Client: The target is a bacterial acyl-CoA dehydrogenase C-terminal domain-containing protein: MSAIKELFTEFYLASPRSALRTAAGYTRNPTRPCPHGGDNKASATEEWYILEAYGTLQSRLWAAEALADAAGAELARLLHAADRDSVTAQQRGEAAVRVAAAKQVAVDVGLEIGNRVFEVTGARATANTVGLDIFWRNIRTHSLHDPVAYKRREVGEYALLGRVPEASWYT

The starting nanobody, numbered sequentially: EVQLVESGGGLVQAGGSLRLSCAASGSTFRPLIMGWYRQAPGKQRVVVASILSSGTASYSNSVKGRFTISRDNAKNTVYLQMNSLKPEDTAVYYCWLVTQYFPPYWGQGTQVTVSS

The two are predicted to dock like this:
Amino acid sequence: MSAIKELFTEFYLASPRSALRTAAGYTRNPTRPCPHGGDNKASATEEWYILEAYGTLQSRLWAAEALADAAGAELARLLHAADRDSVTAQQRGEAAVRVAAAKQVAVDVGLEIGNRVFEVTGARATANTVGLDIFWRNIRTHSLHDPVAYKRREVGEYALLGRVPEASWYT
Amino acid sequence: EVQLVESGGGLVQAGGSLRLSCAASGSTFRPLIMGWYRQAPGKQRVVVASILSSGTASYSNSVKGRFTISRDNAKNTVYLQMNSLKPEDTAVYYCWLVTQYFPPYWGQGTQVTVSS
């Protein structure tokens, strides 16, 4: 059983972070270096374009996680407010906008990672027995069940018109 | 669909300790915030502690210094270490989380009973 399938049987979530970590393991072994670069590299980890891609994808992942943390921090602030009755519908709506922004960025970054990991793992990584495509499939499926376009609209209505969605934290 | 499984509740003497855990499954993305609420008999459900994926924790005043919340992001699991328990801590404790989607998700609750 491949290492990717074993990770799923050990209850790892199919997430953008897990996708990038799993791809990195595959790039380190068994991904082959490019034979056409004119230099004799010992491993794929010496390829400049693979290093550049991991730098890009890792940075995008960190940006999405930082935005999610900021949304979480706003939720925590409202949940632990000393005067819970003073938390307004406007404040709850603004927190919901931050959550919507975090969602749409997480989906965009997750799909980017799920697609681009094959640029850094090679054609053999696309085999069903490897299973690296499960990350893209799970993120894509998730994005279609709850269309991310509605979250982009919520953020846009706030950014352009000052409108907030109605948010209920207990219903 | 996100599922929450709580464990670790029970009966303990005042001054004792319990460790609650709550595992989340079915979420494609790491929850923004995870935490614990409690509901004493006849009372409203109130926040106890929360923790962000960064590890930043927040506590209600009634548990500061006695309870510690922690989180394992790889397992989407949140823990509540409850020390120096008092009879006033007797309640049903509910795991709670928010993903990038509303509404929030709740566990079924686990009973904690602190005897004097």

Consultant: Every structure and binding outcome here is computed, not measured.

Client: What do T28D, L52T, T56R and Q100L do?

Consultant: Thr28 touches target Ile139 and His142, Leu52 target Gly72 and Ala73, and Gln100 target Lys103; Thr56 has no stable partner. Computed binding goes up, making this the parent. In a shifted pose, Asp28 meets target Ser15 and Leu100 adds target Ala102. Thr52 hydrogen-bonds and Arg56 salt-bridges to target Asp69, and satisfying that acid plausibly helps.

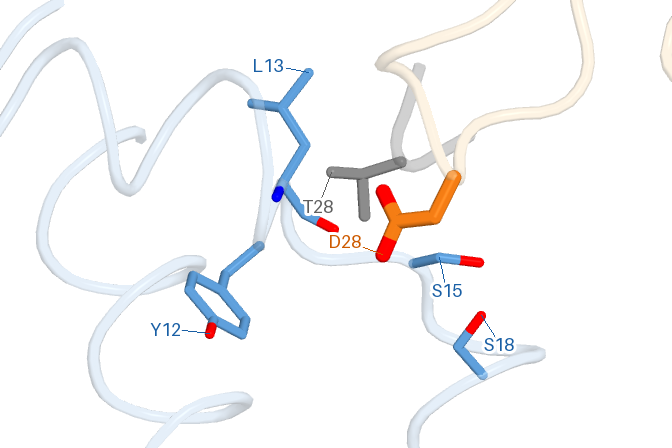
T28D near target Ser15 and Ser18, with old side chains gray, new ones orange and target residues blue. Dashes in these pictures mark polar contacts in a single prediction; the discussion ignores those that don't recur across predictions.

Client: And F29V with R56K?

Consultant: Phe29 lies against target Leu13, Ala14 and Ser15, while Arg56 pairs with target Asp69. The calculation strongly disfavors this design. Val29 only grazes the target and Lys56 loses the salt bridge, so both may lack reach.

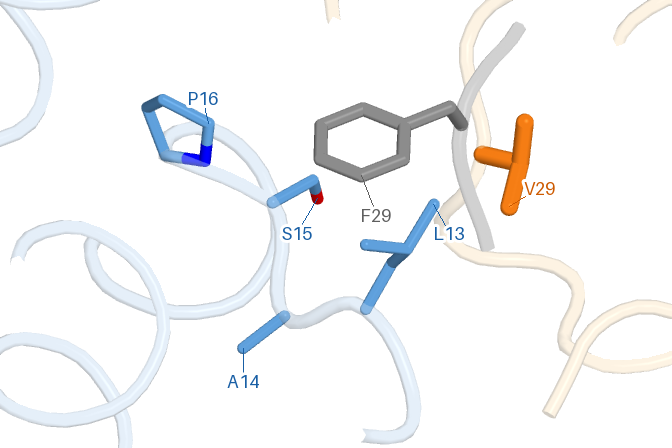
F29V beside target Leu13, Ala14 and Ser15.

Client: What about S53R, S58E, L100I and Y101F?

Consultant: Ser53 hydrogen-bonds to target Asp69, Ser58 touches target His80, and Leu100 and Tyr101 share target Lys103. Computed binding falls sharply. Glu58 adds target Ala76, Ile100 keeps its contacts, and Phe101 reaches target Val107. Arg53 salt-bridges to target Glu65 but gives up serine's side-chain hydrogen bond, a possible cost.

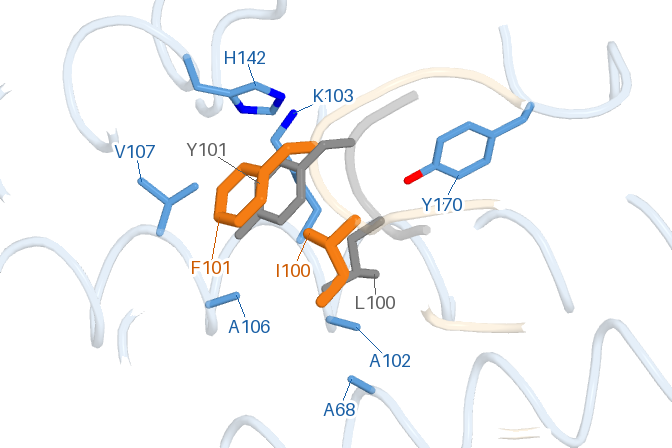
L100I and Y101F near target Lys103, Val107 and His142.

Client: How do G26H, D28E, R56K and V98G fare?

Consultant: Gly26 and Val98 hardly touch the target; Asp28 contacts its Ser15 and Arg56 its Asp69. This design is disfavored by the calculation. Glu28 only brushes target Ser15, and Lys56 again misses the salt bridge, suggesting that charge alone cannot replace arginine.

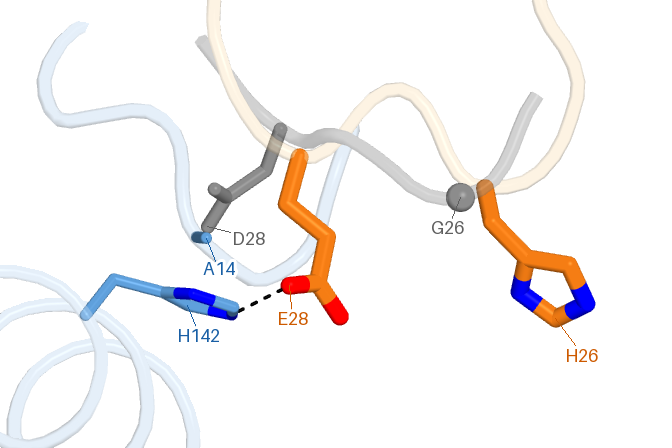
D28E and G26H with target Ala14 and His142.

Client: Suppose we make R30M, S50F and S58M?

Consultant: Arg30 sits near the like-charged target Arg17, and both serines contact target His80, Ser50 by a hydrogen bond. Computed binding drops steeply, and no reliable pose emerges. Phenylalanine at 50 may crowd a spot suited to a small hydroxyl.

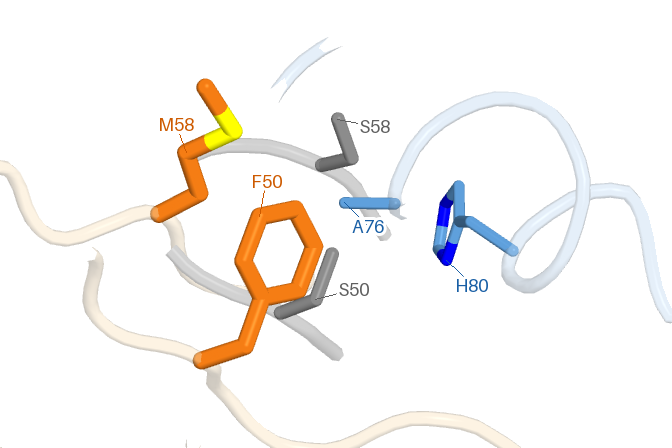
S50F and S58M by target Ala76 and His80.

Client: What happens with G26R, S50I and S58Y?

Consultant: Gly26 grazes target Phe11, and the serines lie against target His80. Computed binding goes down. Tyr58 spreads over target Ala76, Arg77 and His80, but Ile50 cannot hydrogen-bond to that histidine, which may outweigh the added packing.

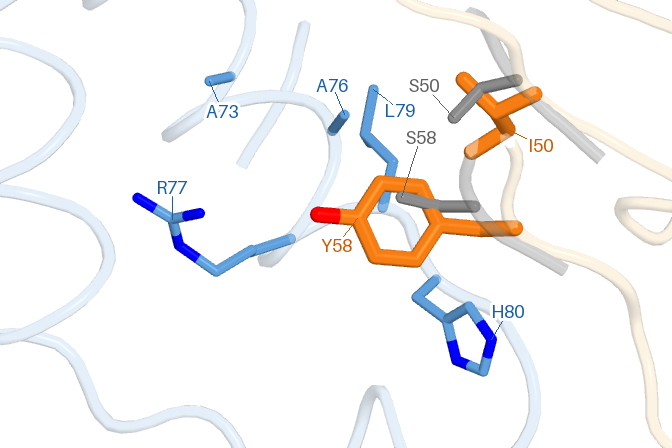
S58Y and S50I near target Ala76, Arg77 and His80.

Client: And S50T, R56Y, S58K and V98E?

Consultant: The serines meet target His80, Arg56 pairs with target Asp69, and Val98 skims target Leu75. The calculation heavily disfavors the set. Thr50 preserves its hydrogen bond, but the pose moves, and neither Tyr56 nor binder Thr52 holds target Asp69. Lys58 also approaches target Arg77, possibly adding repulsion.

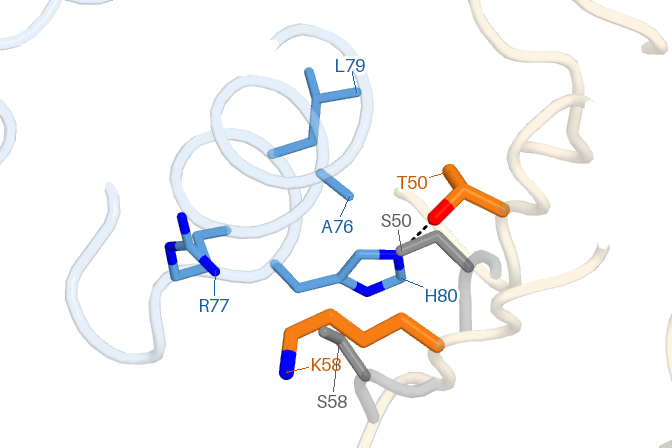
S50T and S58K beside target Arg77 and His80.

Client: What comes of S58E, Y101F and P103D?

Consultant: Ser58 touches target His80, Tyr101 touches target Lys103 and His142, and Pro103 has no lasting contact. The design is favored by the calculation and becomes the parent. The pose shifts, with Phe101 among target Ala14, Pro16, Ala106, Val107 and His142, a largely nonpolar pocket that probably suits a ring without a hydroxyl. Asp103 hydrogen-bonds to target His142, and Glu58 lies against target Arg77. Any of these could contribute.

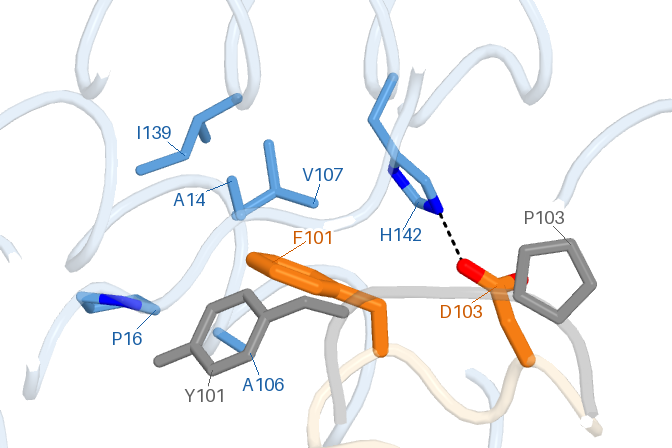
Y101F and P103D with target Pro16, Val107 and His142.

Client: How about D28G, F29D, S50D and F101V?

Consultant: Asp28 now salt-bridges to target Arg21, Phe29 grazes target Ser15, Ser50 hydrogen-bonds to target His80, and Phe101 fills its pocket. Computed binding plunges, leaving no trustworthy pose. Removing both a salt bridge and the pocket's ring probably costs too much.

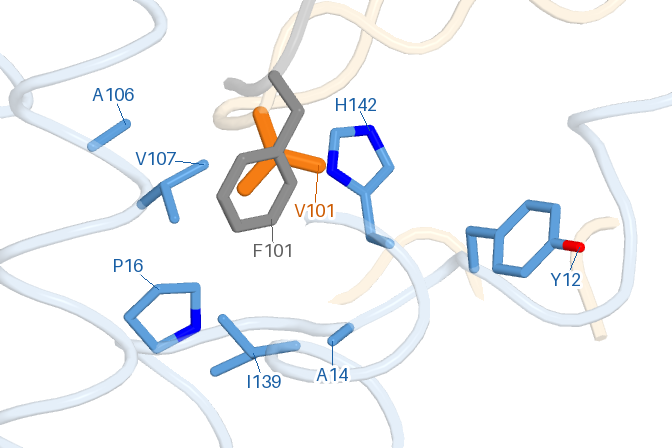
F101V overlaid on the parent's pose, near target Pro16 and Val107.

Client: What of I33N, E58Q and F101N?

Consultant: Ile33 rests on target Gly72, Glu58 on target Ala76, Arg77 and His80, and Phe101 in the pocket. This is strongly disfavored by the calculation, with no dependable pose. Polar asparagines are likely poor substitutes at the two nonpolar contacts.

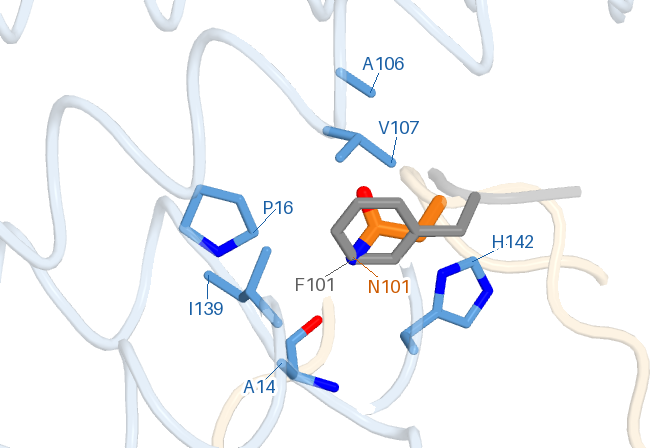
F101N overlaid on the parent's pose, near target Ala106 and Val107.

Client: And D28L, R30K, S53D and F101V?

Consultant: Asp28 pairs with target Arg21, Arg30 and Ser53 engage target Asp69, and Phe101 occupies the pocket. Computed binding goes far down. In an altered pose, Leu28 loses the salt bridge, Lys30 pairs with target Glu65, and Val101 retains only target His142. Asp53 scarcely contacts target Asp69, perhaps because the acids repel.

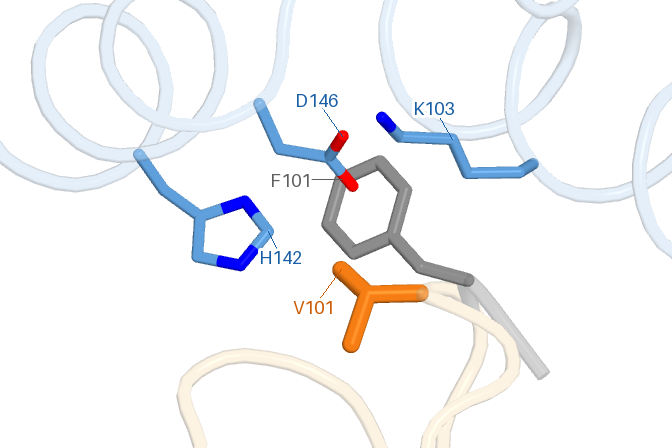
F101V with target Lys103, His142 and Asp146.

Client: What do R30E, I33P, W96F and F102Y give?

Consultant: Arg30 pairs with target Asp69, Ile33 touches target Gly72, and Trp96 target Leu79. Phe102 nestles among target Ala68, Ala71, Gly72, Val99, Ala102 and Lys103. The calculation disfavors this by a wide margin and finds no convincing pose. Charge reversal near target acids, proline's backbone constraint or a buried hydroxyl could each be responsible.

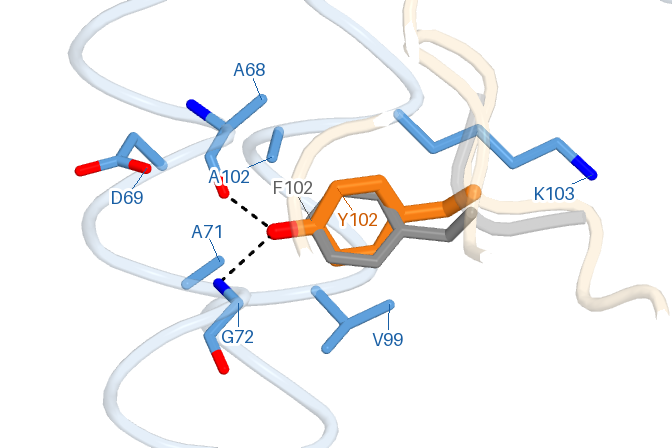
F102Y among target Ala68, Ala71 and Val99.

Client: What about L32I with L100I?

Consultant: Leu32 contacts target Ala68 and Asp69; Leu100 contacts target Pro16, Glu65 and Ala106. Computed binding rises, so this becomes the parent. Ile32 keeps only target Ala68, Ile100 adds target Ala64, and binder Val2, Phe29 and Thr99 settle against target Tyr12. The different branching may improve the fit.

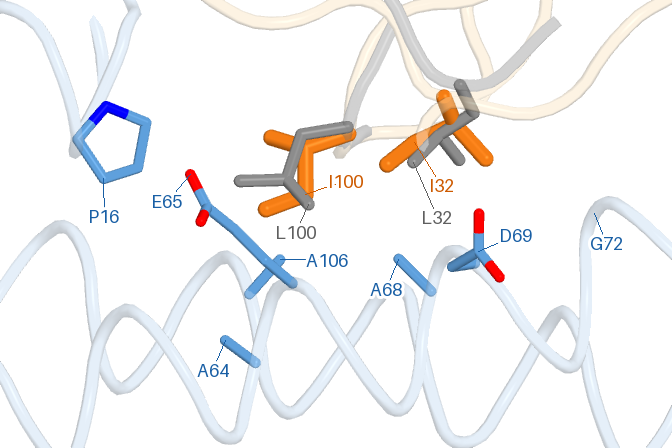
L100I and L32I near target Pro16, Ala64 and Ala68.

Client: How do S27A, R30V, S53T and F101S turn out?

Consultant: Ser27 hydrogen-bonds to target Ser18 and Tyr12's backbone, Arg30 lies along target Arg17, Ser53 bonds to target Asp69, and Phe101 fills the pocket. The calculation disfavors them. The pose changes, Ala27 and Val30 disengage, and Thr53 keeps only a backbone bond. Ser101 hydrogen-bonds to target Lys103, His142 and Asp146, apparently too little compensation.

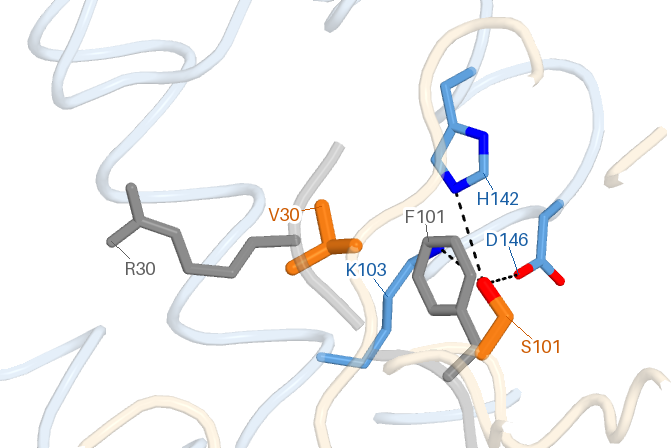
F101S and R30V with target Lys103, His142 and Asp146.

Client: And T52V with Y105N?

Consultant: Thr52 hydrogen-bonds to target Asp69, while Tyr105 brushes target Tyr12. Computed binding declines sharply. The binder repositions, Val52 makes only glancing contacts, and Asn105 has no steady partner. Valine matches threonine's shape, so the missing hydroxyl is a suspect, though the pair is not separated.

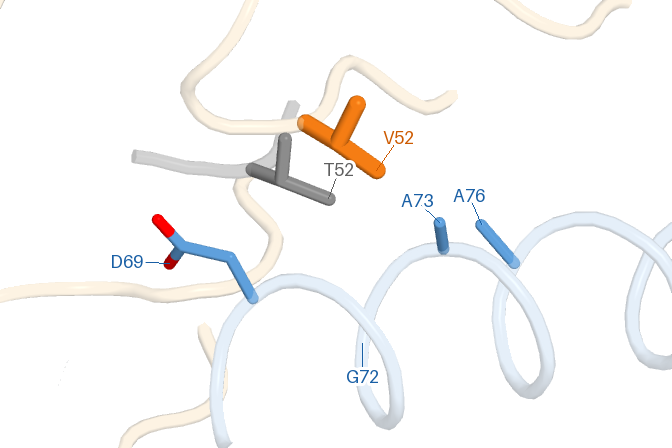
T52V beside target Asp69 and Ala73.

Client: What changes with S27N and E58Y?

Consultant: Ser27 hydrogen-bonds to target Tyr12 and Ser18; Glu58 lies across target Ala76, Arg77 and His80. Computed binding is essentially unchanged, and the parent stays. Asn27 trades those bonds for packing against target Phe11. Tyr58 covers the same residues as glutamate, hinting that charge is optional there.

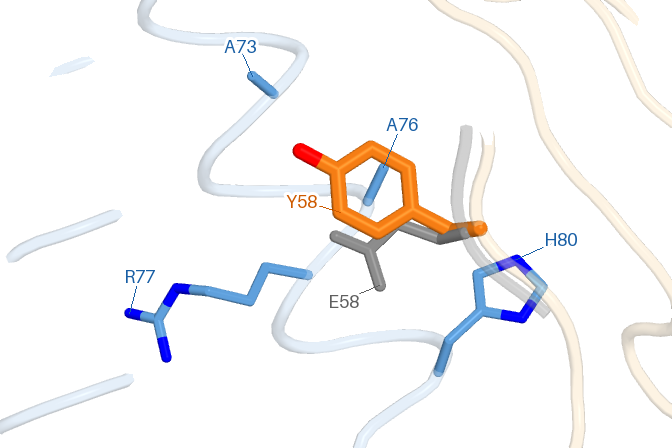
E58Y against target Ala76, Arg77 and His80.

Client: What about D28Y and F102V?

Consultant: Asp28 salt-bridges to target Arg21, and Phe102 sits between target Ala68 and Val99. The pair is heavily disfavored by the calculation. The pose shifts and Tyr28 moves to target Ile139 and His142. Val102 makes no stable contact, probably being too short for that hollow.

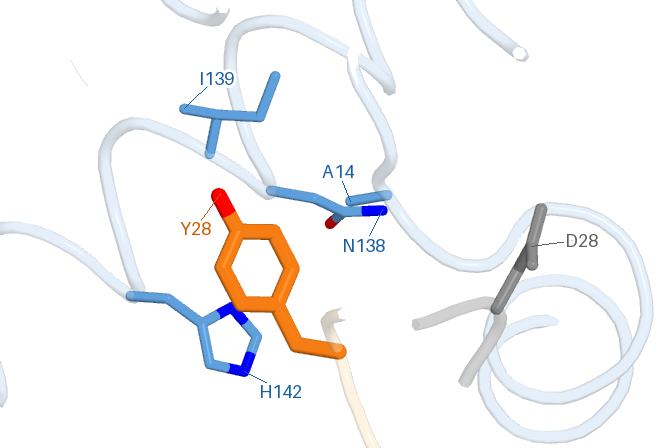
D28Y near target Asn138, Ile139 and His142.

Client: And G26P, I32T and E58D?

Consultant: Gly26 skims target Phe11, Ile32 touches target Ala68, and Glu58 spans target Ala76, Arg77 and His80. Computed binding goes down greatly. Without a credible pose, contacts cannot explain why, though proline might distort the loop.

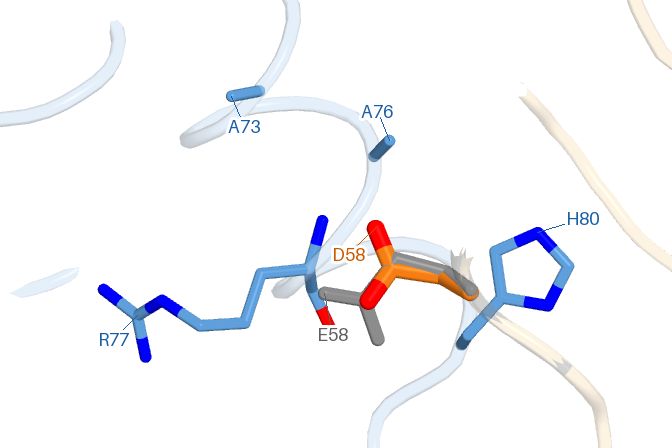
E58D overlaid on the parent's pose, near target Arg77 and His80.

Client: Which design is best overall?

Consultant: The one carrying T28D, L32I, L52T, T56R, S58E, Q100I, Y101F and P103D. Its predicted binding is far better than the start's, with a confidently modelled interface: EVQLVESGGGLVQAGGSLRLSCAASGSDFRPIIMGWYRQAPGKQRVVVASITSSGRAEYSNSVKGRFTISRDNAKNTVYLQMNSLKPEDTAVYYCWLVTIFFDPYWGQGTQVTVSS

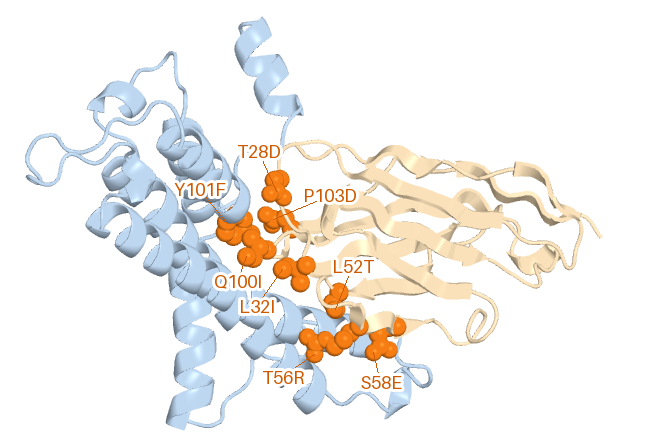
The final complex, target pale blue and binder pale orange, with side chains that differ from the start as orange spheres.

Client: So what does this target want?

Consultant: The predictions favor nonpolar side chains in its alanine-rich hollows: Phe101 by target Pro16 and Val107, Phe102 by target Ala68 and Val99, and isoleucines at binder positions 32 and 100. They favor binder Thr52, Ser53, Ser54 and Arg56 around target Asp69. Binder Asp28 complements target Arg21, Asp103 bonds to target His142, and Ser50 to target His80, where position 58 accepts glutamate or tyrosine.

Mutations came in groups, so individual blame is inferred. Still, the predictions argue against shrinking Phe101 or Phe102, replacing Arg56 even with lysine, or putting bulk or charge at 50 or 53. Arg53 is especially suspect, since its companion mutations all appear in the best design.